Side-chain swaps in a minibinder against a MalT-like TPR protein

The target is the MalT-like TPR region domain-containing protein from Candidatus Rokubacteria bacterium.

Target sequence: MQPPRSGPFPYAPINRRPTITWPNGARLALWVIPNVETAHARHLLGDIESHPDRFDAESGEAHYRQALALAEPRGMRPLVAHCHLGLGKLYRRTGKREQAQEHLTTAATLYHEMDMRFWLEKAEVEMRYLS

Starting sequence of the 85-residue minibinder: DKEIEEYERFVIPRGGKSVDEIIDEVLDELEGYFKIEAVTVKIFGDDEDDYELVKMLKKLSDKKYIIVYILIVKKMVAISYMIVN

Folding the sequences together gives this model.
Amino acid sequence: MQPPRSGPFPYAPINRRPTITWPNGARLALWVIPNVETAHARHLLGDIESHPDRFDAESGEAHYRQALALAEPRGMRPLVAHCHLGLGKLYRRTGKREQAQEHLTTAATLYHEMDMRFWLEKAEVEMRYLS
Amino acid sequence: DKEIEEYERFVIPRGGKSVDEIIDEVLDELEGYFKIEAVTVKIFGDDEDDYELVKMLKKLSDKKYIIVYILIVKKMVAISYMIVN
Repeated sequence: MQPPRSGPFPYAPINRRPTITWPNGARLALWVIPNVETAHARHLLGDIESHPDRFDAESGEAHYRQALALAEPRGMRPLVAHCHLGLGKLYRRTGKREQAQEHLTTAATLYHEMDMRFWLEKAEVEMRYLS
Repeated sequence: DKEIEEYERFVIPRGGKSVDEIIDEVLDELEGYFKIEAVTVKIFGDDEDDYELVKMLKKLSDKKYIIVYILIVKKMVAISYMIVN
């Protein structure tokens, strides 16, 4: 086990901090992350690259699409919807109206099917900006 | 399929914080929302990669879990809180 970056810091009784765990043998397989976690990481990279402080439309698009490619075959429907929302917003900002509409509609459909009303409203707001 | 309710997602500047400082801040925030006794924390990647991914998982009840993903890069942090039913 590689040493923890913070060391073990159990907190006071009410605010217990868990021991950070490093997977056995991870040094050799460090850069092989399970497909579920990789999908989430790629989606979050897309979010960072869509943020004004770190905007990079090409990288953001590529990372969202990588997350989709991992998420769809695995049935990760909330993440699939989030990736479509991210792509829709990115395409709207970069003037690709038809692609934006396609992705936002897909996200809204998925959010509706999953009864994710908070996110459905966000997708609908984005679609109104396109009309 | 399980119901999944994404709680919040946001992107913030890292502000020079270490991975451990970010984990501590997220744990403190979770205690503002939920009574926390213990969580499982896993860290993927290291300083040689461009990012680190932290996964925190805590059972909230018999049918509910909270999962937090924290993506930490050089200057930015992206956080996703998910409640899974």

All structures and binding outcomes here are computed rather than measured, reflecting a model's assessment of the interface.

The first mutant swaps S to T at position 80, in the binder's fifth strand, where serine grazes target L44. This is predicted to impair binding relative to the starting design, which remains the running best. The model cannot place the mutant reliably, so it is only an inference that threonine's extra methyl group crowds the site.

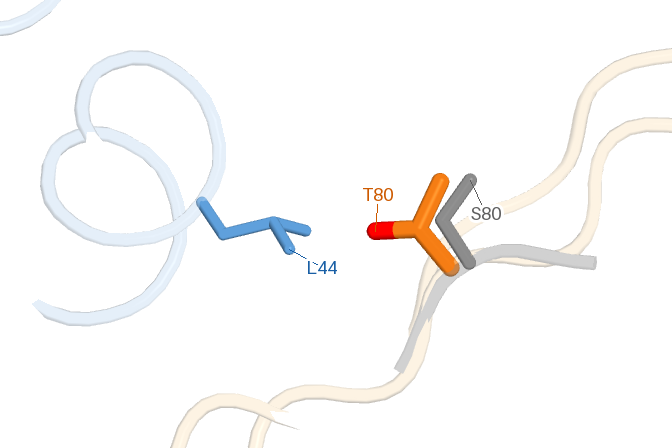
S to T at position 80 beside target L44, with the old side chain gray, the new one orange and the target residue blue. Here and below, any dashes link polar atoms that lie close in one sampled model; only those that persist from model to model count as bonds in the text.

The next mutant combines I to G at position 4 with Y to S at position 69. Binder I4, in a loop, rests on target P78, and Y69, in the fourth strand, lies against target H40. By the model's reckoning, this is a much weaker binder than the running best. No dependable pose emerges. Both swaps remove packing surface, and either could be responsible.

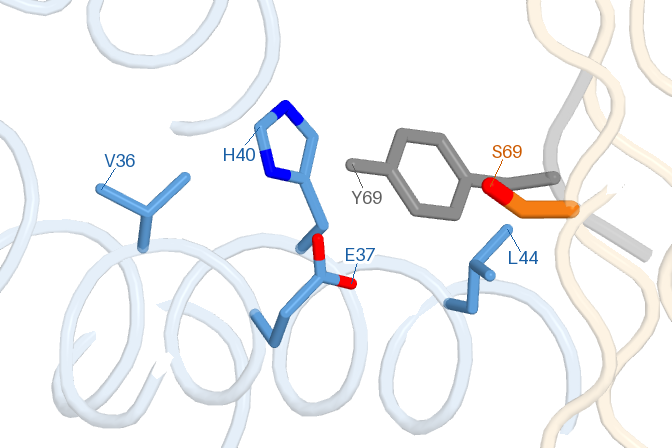
Y to S at position 69, with target V36, E37, H40 and L44.

Another mutant pairs I to D at position 36 with L to F at position 71. The binder's loop residue I36 has no lasting target contact, whereas L71, in the fourth strand, nestles among target A41, L44 and L45. The pair is predicted to be strongly affinity-reducing, and the complex is left uncertain. Phenylalanine may be too bulky for this nonpolar patch, although the new charge in the loop could also contribute.

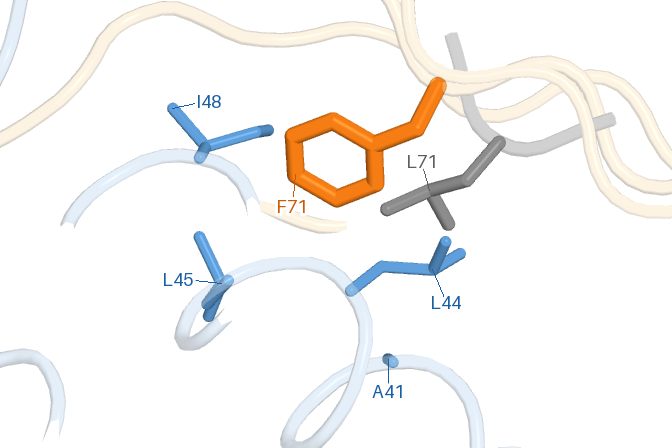
L to F at position 71, with target A41, L44, L45 and I48.

In the binder's third strand, L to R at position 53 replaces a leucine that sits against target E37 and A41. The swap is expected to impair binding severely. Arginine could in principle pair with target E37, but no trustworthy pose supports this, and the site seems to prefer a compact nonpolar side chain.

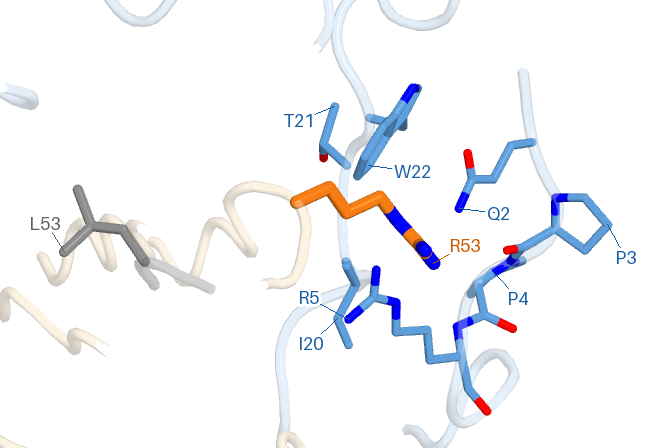
L to R at position 53, overlaid on the earlier pose, with target Q2 to R5 and I20 to W22.

The swaps D to E at position 49 and E to Y at position 52 alter a binder loop and the third strand, at residues with no persistent target contact. By the model's reckoning, the mutant is about as good a binder as the running best, and it is not kept. In a shifted pose, binder E49 forms a salt bridge with target R54 and Y52 leans on target W22. New contacts evidently need not add up to a gain.

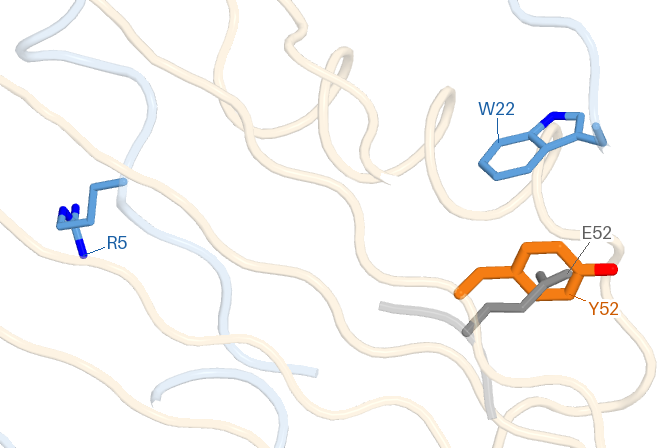
E to Y at position 52, with target R5 and W22.

In the first strand, E to K at position 6 replaces a glutamate that packs against target H82 and W119, hydrogen-bonding to the former and making a backbone hydrogen bond with the latter. The change is computed to be affinity-reducing. The binder moves and its S80 meets target L44, but the lysine finds no stable partner. Its length or positive charge may suit this site poorly, which need not mean that glutamate is required.

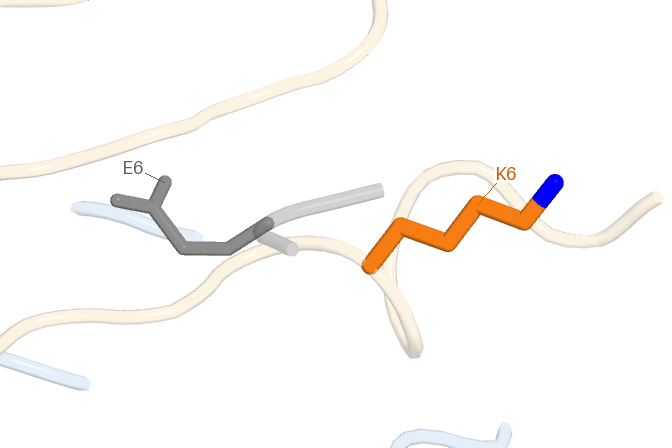
E to K at position 6, with no target residue near enough to be drawn.

The following mutant carries D to E at position 49 alone, where the loop aspartate has no regular partner on the target. This is predicted to improve binding, and the mutant becomes the running best. As the pose adjusts, binder E49 packs against target L45 and H63 and hydrogen-bonds to that histidine, while binder V41 gains contact with target W22. The extra methylene plausibly supplies the necessary reach. By comparison, tyrosine at position 52 appears to have cancelled this benefit earlier.

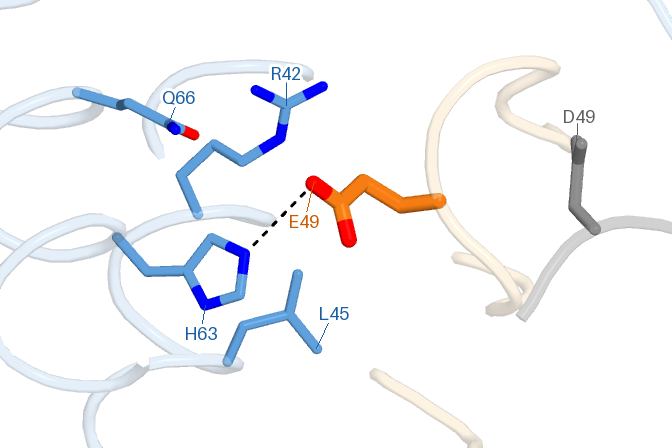
D to E at position 49, with target R42, L45, H63 and Q66.

On this new background, E to A at position 6 accompanies G to P at position 45. Binder E6 still bonds to target H82 and W119, and the loop residue G45 brushes target L30, W31 and I33. The model rates the mutant a far weaker binder than the running best and gives it no credible placement. Alanine gives up the carboxylate and proline may distort the loop, but this mutant cannot separate the two effects.

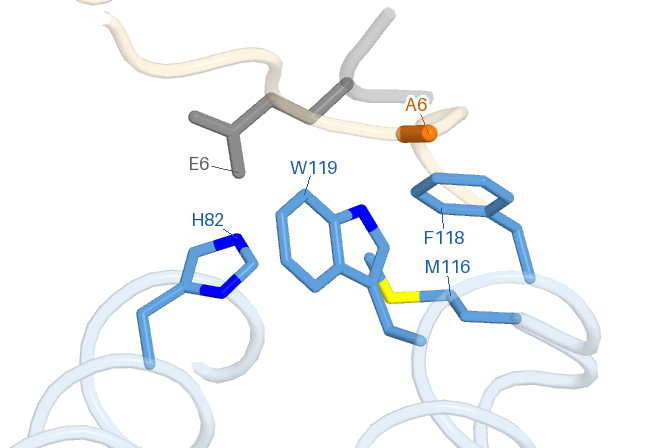
E to A at position 6, with target H82, M116, F118 and W119.

Next come L to R at position 30 and V to F at position 41. Binder L30, in the first helix, makes no sustained target contact, while V41, in the second strand, rests on target W22. The combination is expected to be sharply affinity-reducing. With no reliable pose, the cause is open: phenylalanine may collide with the tryptophan, or arginine may unsettle the binder's fold.

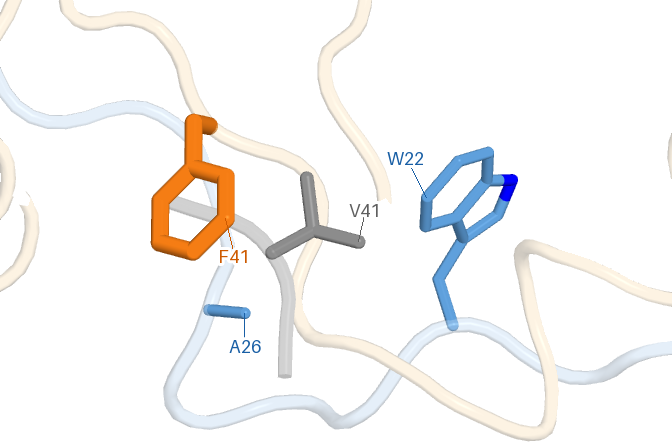
V to F at position 41, overlaid on the earlier pose, with target W22 and A26.

In the fifth strand, A to G at position 78 removes a methyl group lodged against target L44 and I48. This is computed to impair binding greatly. Glycine only skims those residues, and the binder shifts. Its L27 leaves target I20 and W22 and its F44 leaves target I33, although its Y69 and S80 gain contacts. The methyl likely fills a small hydrophobic space, and glycine may also loosen the strand.

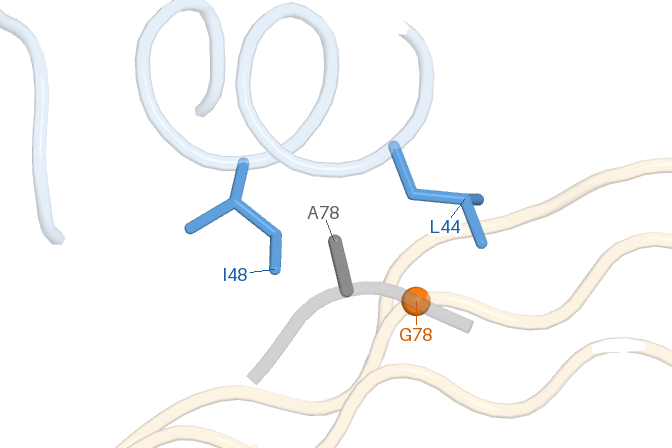
A to G at position 78, with target L44 and I48.

The swap I to M at position 66 affects a fourth-strand residue lying against target F9. By the model's reckoning, the mutant binds much more weakly than the running best. Methionine holds no steady contact. In the altered pose, binder Y69 reaches target E37, but binder D46, E49 and Y51 part from target R42, L45 and A41, respectively. Branched isoleucine may brace the strand better than flexible methionine.

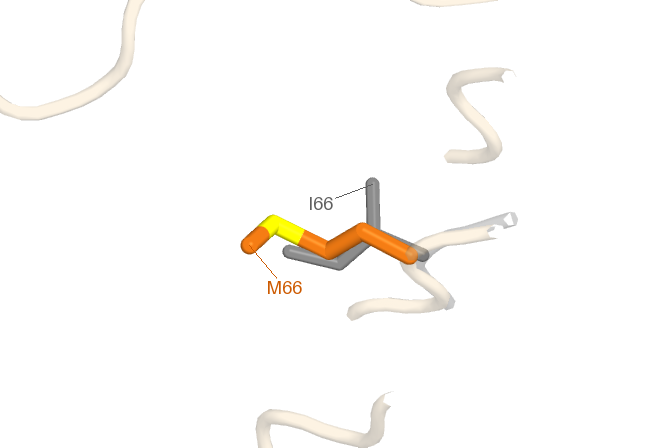
I to M at position 66, with no target residue within drawing range.

Two swaps in the first helix follow, L to T at position 27 and Y to V at position 33. Binder L27 touches target I20 and W22, and Y33 covers target F9 and P10. Together the swaps are predicted to be affinity-reducing. Neither new residue keeps hold of the target, and binder V41, F44 and E49 lose packing as the pose changes. The shorter side chains may lack reach, and both are also relatively poor helix formers.

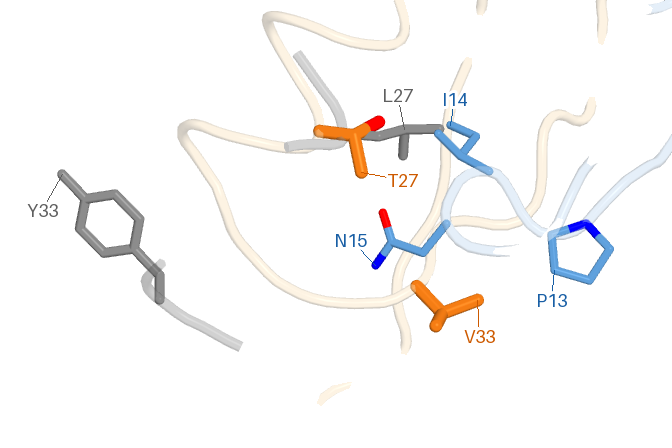
Y to V at position 33 and L to T at position 27, with target P13, I14 and N15.

In a binder loop, E to S at position 48 replaces a glutamate in glancing contact with target R42. This is expected to impair binding. Serine has no lasting partner, and the repositioned binder loses packing from its I23 and L27 around target W22. Even a loose attraction between glutamate and arginine may help orient the binder.

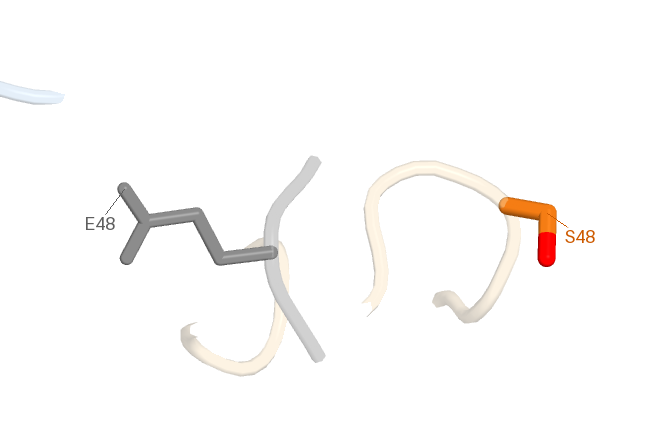
E to S at position 48, with no target residue close enough to show.

Another mutant joins E to A at position 6 with M to L at position 56. Binder E6 bonds to target H82 and W119, whereas M56, in the third strand, has no consistent target contact. By the model's reckoning, this is a stronger binder than the running best, and both swaps are carried forward. Neither new residue engages the target steadily, and although binder D28 now meets target I14, the contacts do not explain the gain well. Neither swap can be credited alone. Since alanine is tolerated here, proline at position 45 becomes the likelier cause of the earlier loss.

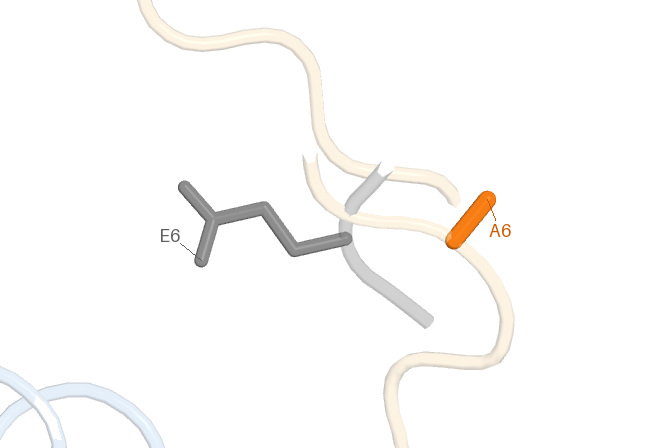
E to A at position 6, with no target residue near enough to appear.

The next mutant couples A to S at position 38 with I to T at position 43. The binder's loop residue A38 just reaches target S6, F9, P10 and Y11, and I43, in the second strand, grazes target A26. The swaps are predicted to impair binding severely, and no convincing pose is found. Both put a hydroxyl where the side chain was nonpolar, which may disturb packing, but such faint contacts leave the size of the loss unexplained.

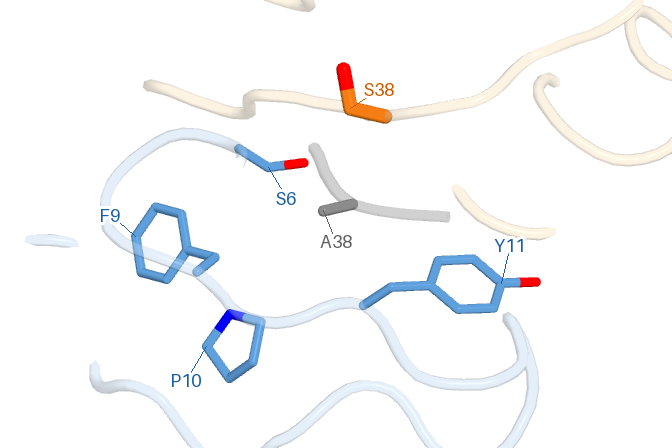
A to S at position 38, overlaid on the earlier pose, with target S6, F9, P10 and Y11.

The swaps D to E at position 20 and M to F at position 76 are made together. Binder D20, in the first helix, lightly touches target R17 and W22, and M76, in the fifth strand, lies across target I48, H51, D53 and R54. The pair is modelled as strongly affinity-reducing. Phenylalanine keeps the same neighbours, but the new glutamate has no stable contact, and binder I4, D28 and F44 lose target P78, I14 and P34, respectively. The rigid ring may tilt the binder, though the helix swap could share the blame.

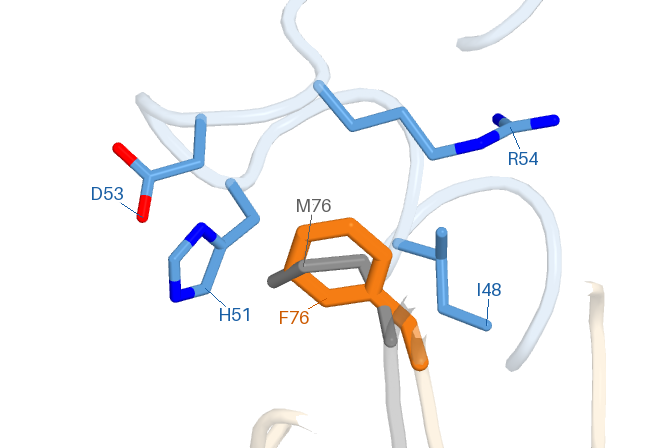
M to F at position 76, with target I48, H51, D53 and R54.

The overall best design carries E to A at position 6, D to E at position 49 and M to L at position 56. It is predicted to bind far better than the starting design, and its interface is modelled with confidence.

Final sequence: DKEIEAYERFVIPRGGKSVDEIIDEVLDELEGYFKIEAVTVKIFGDDEEDYELVKLLKKLSDKKYIIVYILIVKKMVAISYMIVN

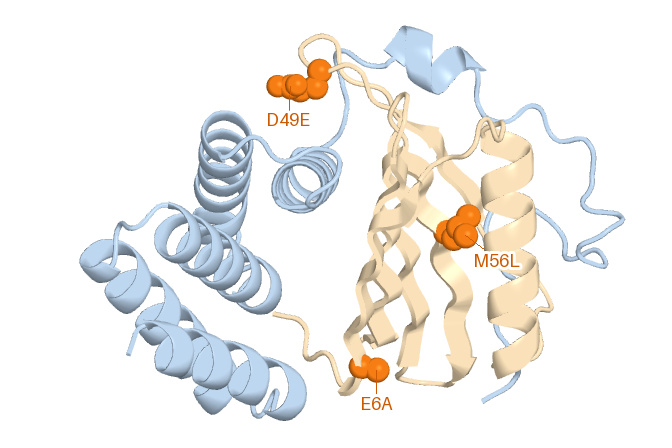
The whole final complex, with the target pale blue, the binder pale orange and the side chains that differ from the start as orange spheres.

The predictions favor a binder whose sheet lays closely fitted nonpolar side chains along the target helix bearing A41, L44, L45 and I48. Binder L53, L71, V73, M76 and A78 form this surface, flanked by the aromatic F44, Y51 and Y69, while binder I23 and V41 meet target W22. Around it, they favor glutamate at binder position 49, long enough to reach target H63, and complementary charges: binder D46 and E48 with target R42, binder R9 with target D47, binder E52 with target R27 and binder K55 with target E37. Binder position 6 accepts alanine, at least alongside leucine at 56.

Single swaps in the binder argue against lysine at position 6, serine at 48, arginine at 53, methionine at 66, glycine at 78 and threonine at 80. Paired swaps suggest, less firmly, avoiding phenylalanine at 41, 71 and 76, proline at 45, hydroxyl groups at 38 and 43, and smaller side chains at 4, 27, 33 and 69.